Designing a nanobody against a PemK/MazF family toxin

The target is a type II toxin-antitoxin system PemK/MazF family toxin from Pediococcus pentosaceus.

Target sequence: MAEIKRGDIYYVRLKKTGNHIQEGVRPCLVIQNDKGNEHSPNTIVAPITTAIKNKLATHVRIPYGRAIRGTILCEAVVTISKNSILKNRKSDHLSEETMSKVDEALKISVGL

Starting nanobody, numbered sequentially along the chain: QVQLVESGGGVVQPGRSLRLSCAASGSVSRIPLMGWYRQAPGKQRELVASIFVGDGETNYADSVKGRFTISRDNSKNTMYLQMNSLKPEDTAVYYCYALARSEDSDDPLLLLEYWGQGTQVTVSS

A model of the two together, with the target as the first chain:
């Protein structure tokens, strides 16, 4: 059982739920707190895309030089089963600086 | 599109070896990861081994570590699974697996899963 942490990026099998995210495997940022990550069969992720049409205040661009490039969609967070995470390896882990920007984008998404 | 064709399955006695092969064709330049899954009767399909195309990093299920070896011949787009010291609990349908970038999406981060038809491996006396 791989232990996932907030700030990790994994490839996740996403189902077509609603009309926003294409079914398939894509990188997602783990945003659930680590107590939840330790104790729950589920976690919460934000998908990552390079196909941005309209920039939003809830978007956080991943800095250049990371293993995964793209924009984190903090408005499109989803709860997933950990079984939906591909167990091959962790793709990346974001810096504290980038996660601080994610924290602010998440507050905007939920009206805080 | 990616096509995967497995070969090498069969019936063998415990302690013997088998080598599975998987040939990939089609849009093979879009494949960052290949691997093997298996499914025993009444069980969920599980990852057996995987290999990253770029750096060759491998991953194995704990139940097969030290007995199975995954490898890849980049020049032939063929992946192999050497299965040594086979046990009855290794009996399953083995599926070749590839994860490939979508040709139809404008998002290069979107990957699609591709599966072979499966090949039966039976380990019994």
């Amino acid at each position: 059982m791989a232990e996932i942490k907030r700030g990790d990026i994994y490839y996740v099998r996403l189902k077509k739920t609603g009309n926003h995210i294409q079914e398939g495997v894509r990188p997602c940022l783990v945003i659930q707190n680590d107590k939840g990550n330790e104790h729950s069969p589920n976690t919460i992720v934000a998908p990552i895309t390079t196909a941005i049409k309209n920039k939003l205040a809830t978007h956080v661009r991943i800095p250049y030089g990371r293993a995964i490039r793209g924009t984190i969609l903090c408005e499109a967070v989803v709860t997933i089963s950990k079984n939906s995470i591909l167990k091959n390896r962790k793709s990346d882990h974001l810096s504290e600086e980038t996660m601080s920007k994610v924290d602010e984008a998440l507050k905007i998404s939920v009206g805080l | 599109q990616v096509q995967l064709v497995e070969s090498g399955g069969g019936v063998v006695q415990p302690g013997r070896s088998l080598r599975l092969s998987c040939a990939a064709s089609g849009s093979v330049s879009r494949i960052p990861l290949m691997g093997w899954y298996r499914q025993a009767p009444g069980k969920q399909r599980e990852l057996v081994a995987s290999i990253f195309v770029g750096d060759g990093e491998t991953n194995y299920a704990d139940s097969v570590k030290g007995r199975f070896t995954i490898s890849r011949d980049n020049s032939k787009n063929t992946m192999y699974l050497q299965m040594n010291s086979l046990k009855p609990e290794d009996t399953a349908v083995y599926y070749c697996y590839a994860l490939a970038r979508s040709e139809d999406s404008d998002d290069p981060l979107l990957l699609l899963e591709y599966w072979g038809q499966g090949t039966q491996v039976t380990v019994s006396s």

All structures and binding effects here are model predictions, and experiments might show something different.

The first design carries D55E+Y97W+L111Q, and the predicted bottom line is essentially unaffected binding. The binder's D55 and E57 both lose their salt bridges to the target's R89, while W97, like the tyrosine before it, only grazes the target. Q111 gives up the leucine's packing against target Y11 and V25, but keeps the backbone hydrogen bond with V25 and adds a hydrogen bond to R89. Gains and losses may cancel, and the starting design stays in place.

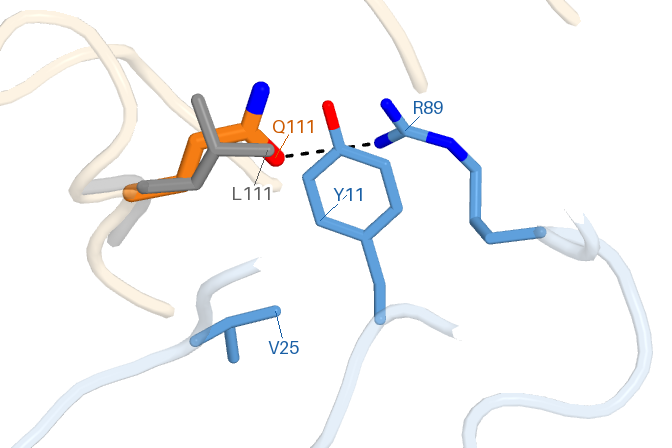
L111Q near target Y11, V25 and R89, with the old side chain gray, the new one orange and target residues blue. Here and below, any dashes link polar atoms that lie close in one sampled model; the text counts only contacts that most of the models share.

If the binder is given E57A+S105T+D107G, it is predicted to bind far worse. No reliable bound arrangement emerges, so only the original contacts can be described. E57 pairs with target R89, and S105 hydrogen-bonds to target Q22. D107, in CDR3, forms a salt bridge with target R26, hydrogen-bonds to T49 and T50, and rests against A51. Glycine can replace none of that side-chain chemistry, although the three mutations cannot be judged separately.

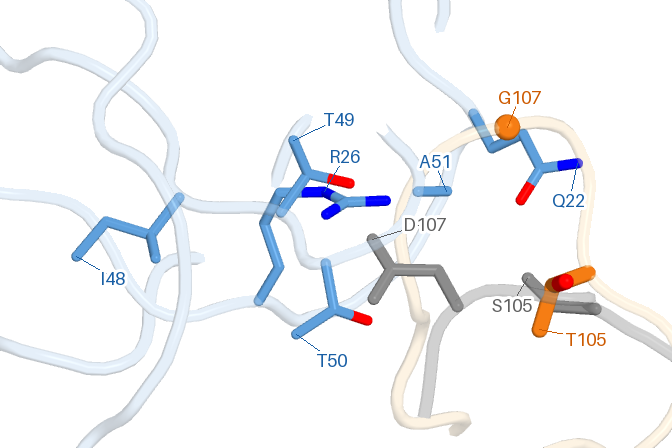
D107G and S105T, laid onto the earlier design's pose, near target Q22, R26, T49 and T50.

Following L99V+D107N, the modelled complex shows severely impaired binding. The shorter V99 hardly reaches target V25, whereas leucine lies against both V25 and L86. Asparagine has nearly the shape of aspartate but no charge, and N107 retains only a hydrogen bond to target T49. The binder's S50 also loses its hydrogen bond to target N88. Either mutation could account for the decline.

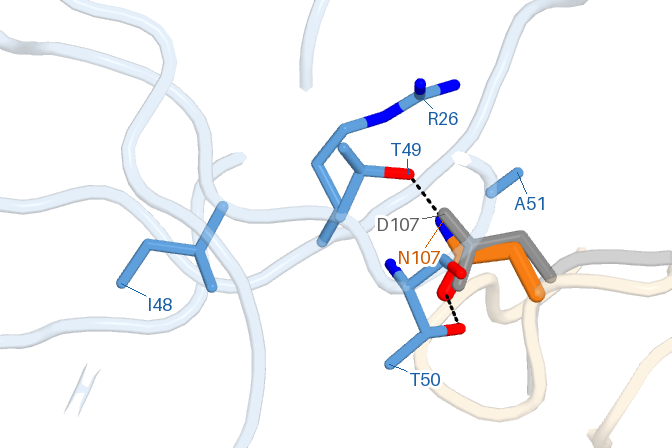
D107N near target R26, T49, T50 and A51.

When L109Y is introduced into the starting design, predicted binding declines. Tyrosine occupies the same CDR3 site against target P27, I48, T49 and T50, and even extends to R69, hydrogen-bonding to its backbone. However, the binder's nearby D107 loses its packing against T49 and its hydrogen bond to the T50 backbone. The larger ring seems to gain its contacts at the expense of a more valuable neighbor.

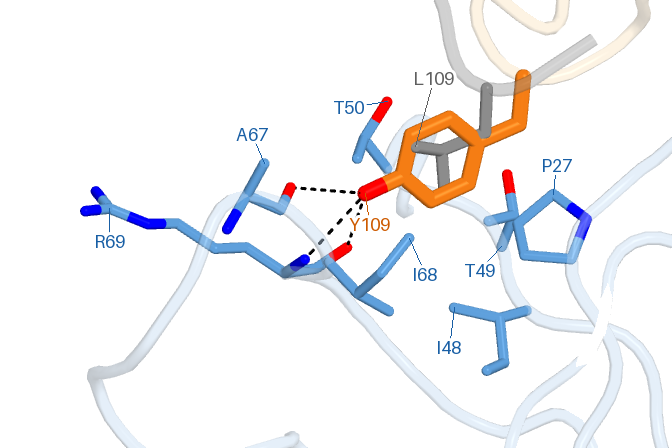
L109Y among target P27, I48, T49, T50 and R69.

In the presence of D55S+E113S, modelled binding appears greatly diminished, and the binder cannot be placed with confidence. Both mutations remove a carboxylate that pairs with a target arginine: D55 in CDR2 with R89, and E113 in CDR3 with R13. E113 also lies against target V25. Since the first design tolerates losing the D55 salt bridge, E113S is the likelier cause.

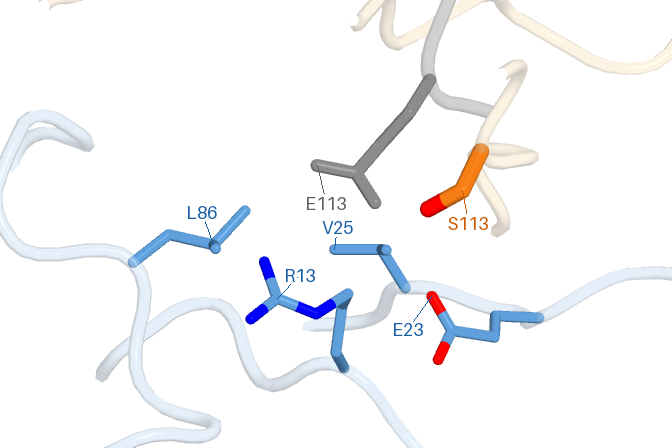
E113S near target R13, E23, V25 and L86.

For R30N, the prediction comes down to no real change in binding. Neither arginine nor asparagine at this CDR1 position makes lasting contact with the target, which probably explains the indifference. The binder's N59 settles against target N88, without evident benefit.

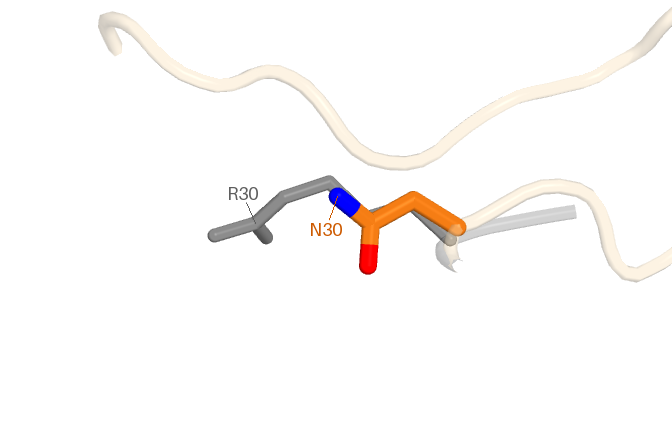
R30N, with no target residue close enough to be drawn.

Given D107L alone, the binder is expected to bind worse. Leucine is similar to aspartate in size but can form neither a salt bridge nor side-chain hydrogen bonds. The whole network with target R26, T49, T50 and A51 disappears, leaving a glancing contact with Q22. This single mutation suggests that D107 matters in its own right.

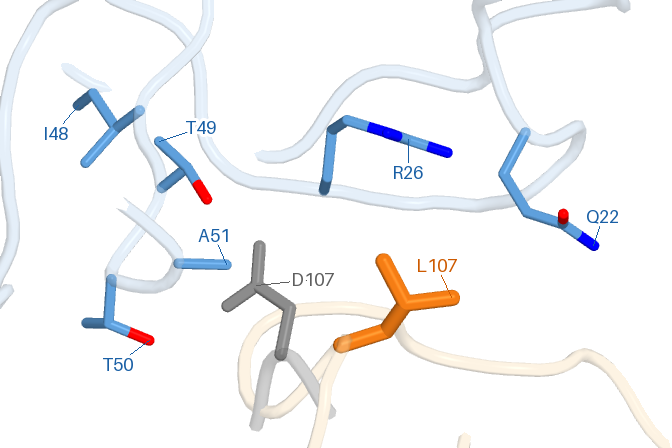
D107L near target Q22, R26, T49 and T50.

After E113Q, the complex shows weaker predicted binding. Glutamine still lies against target R13 and V25, but a neutral hydrogen bond to R13 replaces the salt bridge. Because shape and packing are preserved, the result suggests that the negative charge itself contributes.

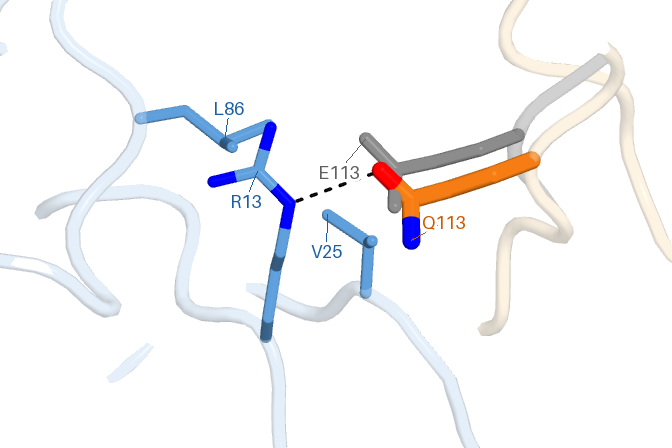
E113Q beside target R13, V25 and L86.

When L111V enters the starting design, computed binding falls sharply. The local contacts do not explain this well, since valine keeps the packing against target Y11 and V25 and the backbone hydrogen bond with V25. Elsewhere, the binder's L99 loses V25, while its L47 and N59 gain contacts with target N88. A short side chain that branches next to the backbone may change how the binder sits, in a way that the longer glutamine does not.

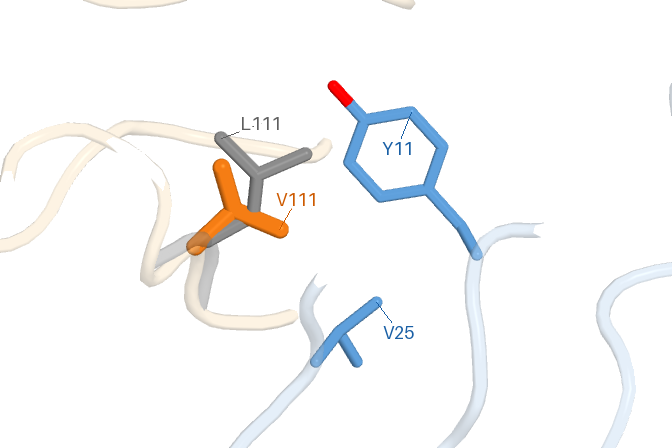
L111V against target Y11 and V25.

With S105N, modelled binding appears unaffected. The serine's hydrogen bond to target Q22 vanishes, and asparagine finds no regular partner. That bond evidently adds little, perhaps because water can satisfy both groups about as well. The starting design is still the best design so far.

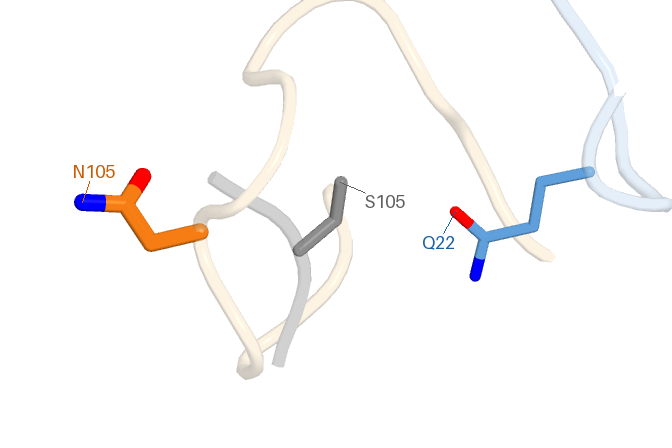
S105N near target Q22.

The predicted bottom line on P108Q is improved binding. Proline only brushes target T50, whereas Q108 hydrogen-bonds to it through the binder's backbone. The neighboring L109 also gains contact with target I68. Proline lacks a backbone NH and restricts the shape of a loop, so replacing it plausibly lets CDR3 fit more closely. P108Q is carried forward.

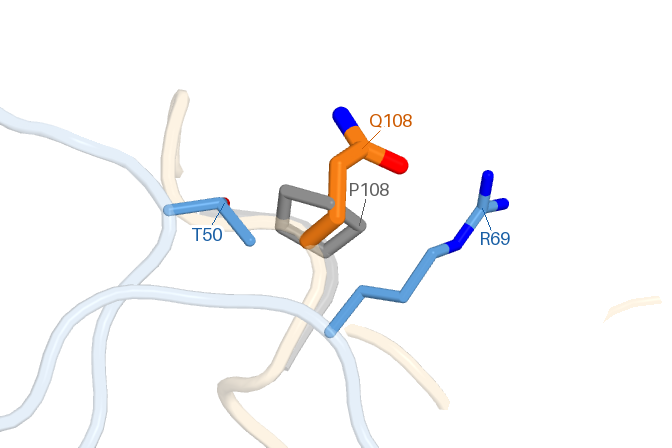
P108Q beside target T50 and R69.

If the best design so far is given P32D+F52E+S102R, it is predicted to bind better. D32 in CDR1 forms a salt bridge with target R89, where proline has no lasting contact. E52 in CDR2 exchanges the phenylalanine's packing against N88 and R89 for another salt bridge to R89. R102 in CDR3 reaches the backbone of target E23, which serine does not.

Around them, the binder's L33 gains contact with R89, its Y37 switches its hydrogen bond from target R13 to N88, and its S50 now bonds to the N88 backbone. Acidic side chains should suit a target loop containing K87, R89 and K90, but no one mutation can take the credit. All three are carried forward.

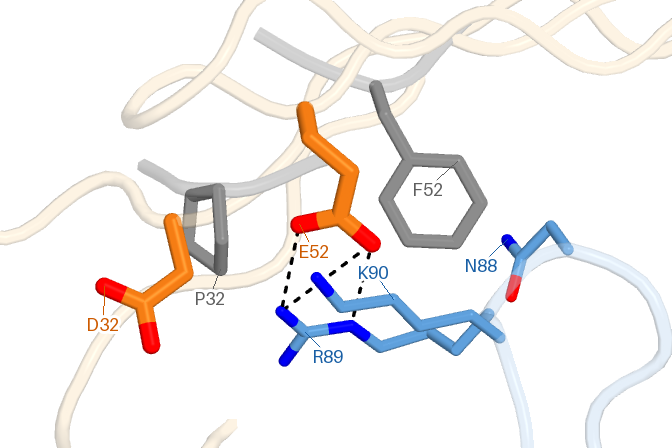
F52E and P32D near target N88, R89 and K90.

Following Y97F, the modelled complex shows impaired binding. The mutation removes only a hydroxyl group, at the base of CDR3. Tyrosine lightly touches target L86 and N88, and phenylalanine only N88. Such faint contacts do not clearly explain the loss, although the hydroxyl may be useful beside the polar N88.

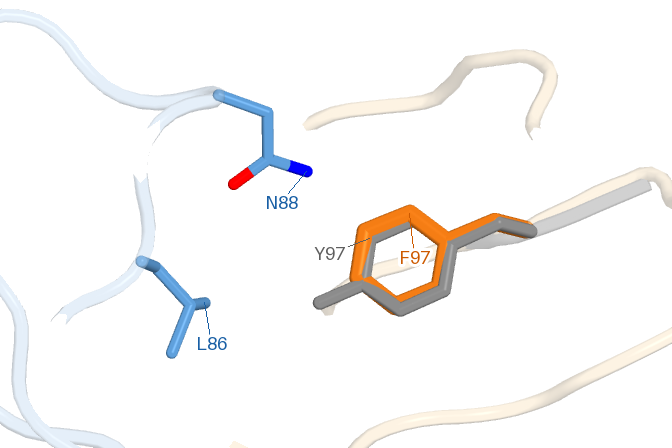
Y97F near target L86 and N88.

When L99G+R102Y+Q108E is introduced into the best design so far, predicted binding declines steeply. Glycine removes the leucine's packing against target V25, L86 and R89, leaving only a slight touch on R89. Y102 loses the hydrogen bond to the target's E23 backbone. E108 keeps the backbone bond to target T50, but not a hydrogen bond that Q108 makes to R69 in the best design so far. The binder's salt bridges from E52 to R89 and from D55 to K90 also go. A gap at position 99 is a plausible cause, consistent with the design containing L99V, but neither design isolates it.

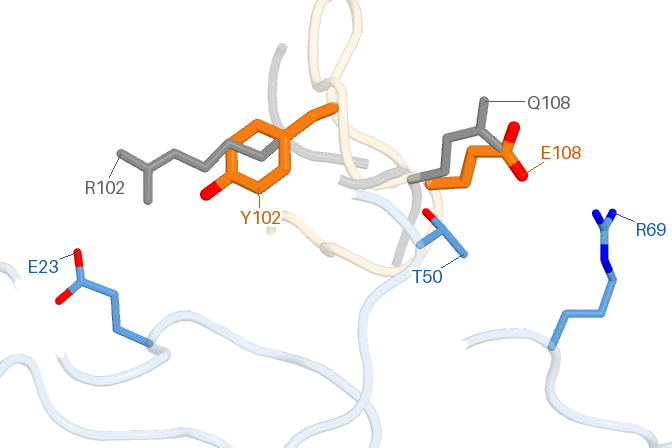
Q108E and R102Y near target E23, T50 and R69.

In the presence of D32W+L110W, computed binding appears much diminished. W32 gives up the salt bridge to target R89 and merely skims Y11. In CDR3, W110 lies against target Q22 and R26 instead of G24. The binder's L33 loses contact with both N88 and R89, and its Y37 swings back from N88 to R13. One or both bulky rings may disturb the fit along the target's N88 loop.

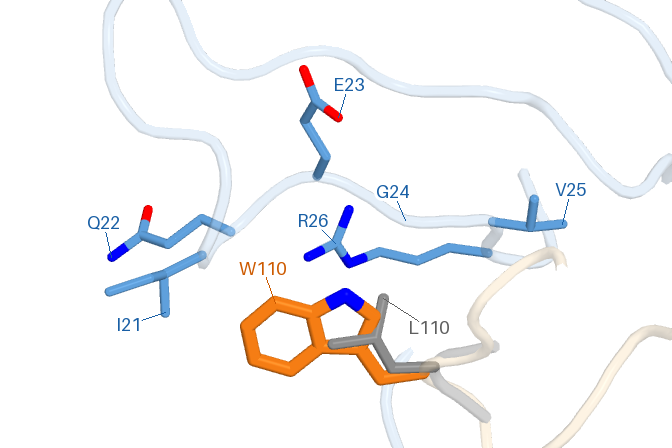
L110W beside target Q22, G24 and R26.

The upshot of Q108E+L111Y is about the same predicted binding. E108 keeps the backbone bond to target T50 and forms a salt bridge with R69. Y111 preserves the leucine's contacts with target Y11 and V25, including the backbone hydrogen bond. Meanwhile, the binder's D32 and D55 lose their salt bridges to R89 and K90. Position 111 apparently has room for a ring, and Q108E looks an unlikely sole cause of the earlier steep decline. Neither mutation is kept.

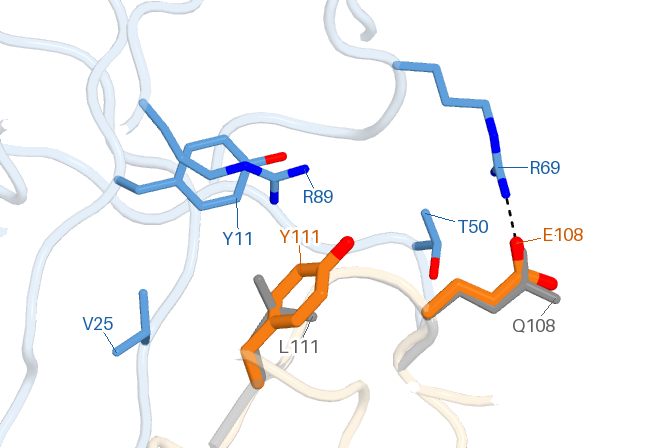
L111Y and Q108E near target Y11, V25, T50 and R69.

A binder given E113I is expected to bind far worse. Isoleucine lies against target E23 and V25 and gains a backbone hydrogen bond with E23, but abandons R13. The binder's L33 and Y37 also lose their contacts with target N88. Glutamine at this position keeps a hydrogen bond to R13 and costs less, which suggests that holding this arginine matters more than adding nonpolar contact.

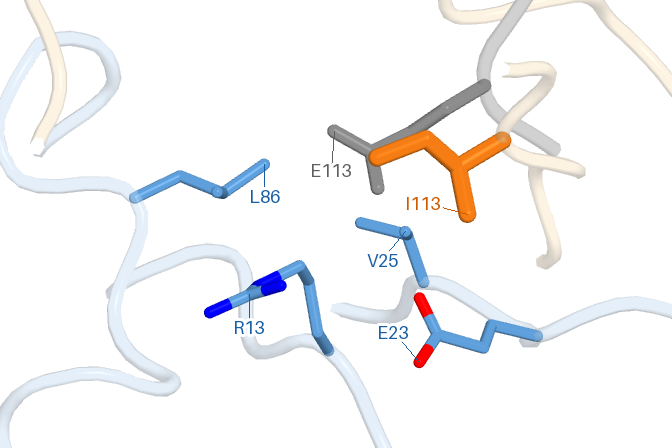
E113I near target R13, E23 and V25.

Following N59Q+L110D, the complex shows improved predicted binding. The longer Q59 in CDR2 hydrogen-bonds to the backbone of target R89, whereas asparagine bonds to that of K87. D110 gives up the leucine's contact with target G24 and sits loosely near V25 and R26, while the binder's D32 and D55 lose their salt bridges. The contacts do not fully explain the gain. Q59 may be better placed, or D110 may benefit from the positive charge of R26. Both mutations are carried forward.

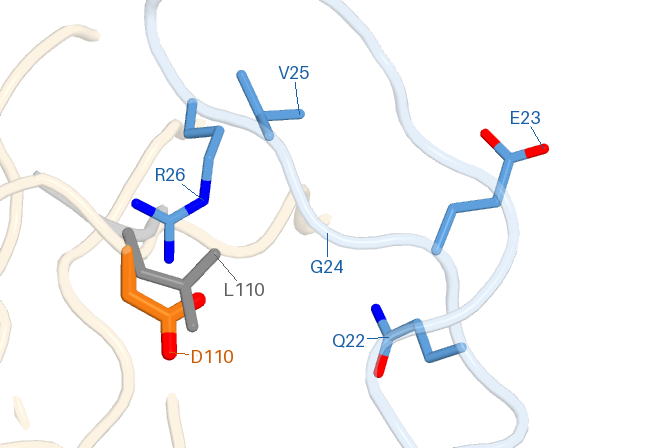
L110D near target G24, V25 and R26.

When D107F is introduced into the best design so far, modelled binding drops sharply. Phenylalanine rests against target T49 and A51 but forms none of the aspartate's polar bonds, and the binder's L109 loses contact with I48 and T49. The binder's D110 takes over the salt bridge to R26, and its D32 regains R89, yet these do not compensate. The value of D107 seems to lie in combining charge with well-placed hydrogen bonds.

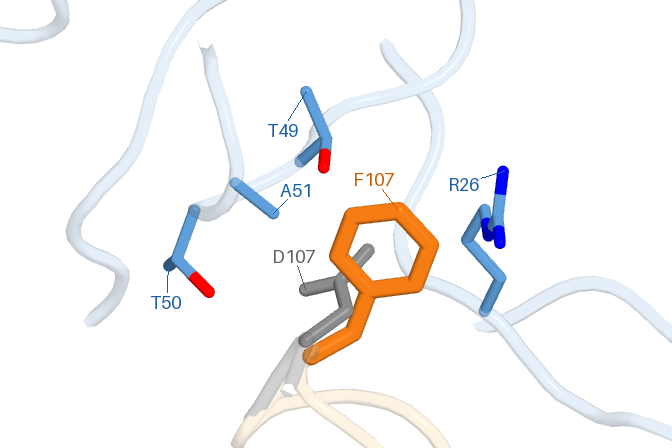
D107F near target R26, T49, T50 and A51.

The best design overall carries P32D+F52E+N59Q+S102R+P108Q+L110D. It is predicted to bind far better than the starting nanobody, with a confidently modelled interface.

Final sequence: QVQLVESGGGVVQPGRSLRLSCAASGSVSRIDLMGWYRQAPGKQRELVASIEVGDGETQYADSVKGRFTISRDNSKNTMYLQMNSLKPEDTAVYYCYALARREDSDDQLDLLEYWGQGTQVTVSS

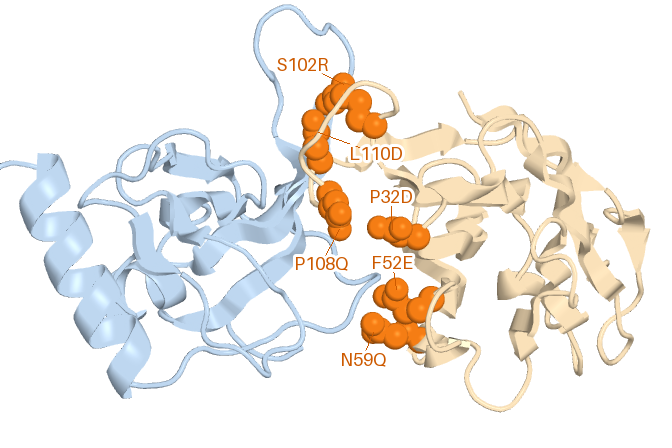
The final complex, with the target pale blue, the binder pale orange and the side chains that differ from the start as orange spheres.

Against this target, the predictions favor a CDR3 anchored by acidic side chains: D107 engaging target R26, T49 and T50, and E113 pairing with target R13. Between them, they favor a residue other than proline at 108, such as glutamine, whose backbone can bond to T50, and leucine at 109 against P27, I48, T49 and T50. The binder's L99 and L111 cover target V25, and the backbone of 111 hydrogen-bonds to it. Tyrosine or glutamine at 111 is tolerated in the combinations tried.

At the target's N88 and R89, the predictions favor mostly polar partners. The binder's Y37, S50 and Y97 hydrogen-bond to N88, its E52 and Q59 engage R89, and its L33 and L47 supply nonpolar contact. The support for D32, E52, Q59, R102 and D110 comes only from combined mutations, while positions 30 and 105 appear permissive.

The predictions argue against removing the charge at 107 or 113, placing valine at 111 or tyrosine at 109, and deleting the hydroxyl of Y97. Less certainly, they disfavor shortening L99 or placing tryptophans at 32 and 110. New contacts are unlikely to help if they disturb the acidic anchors or the fit around them.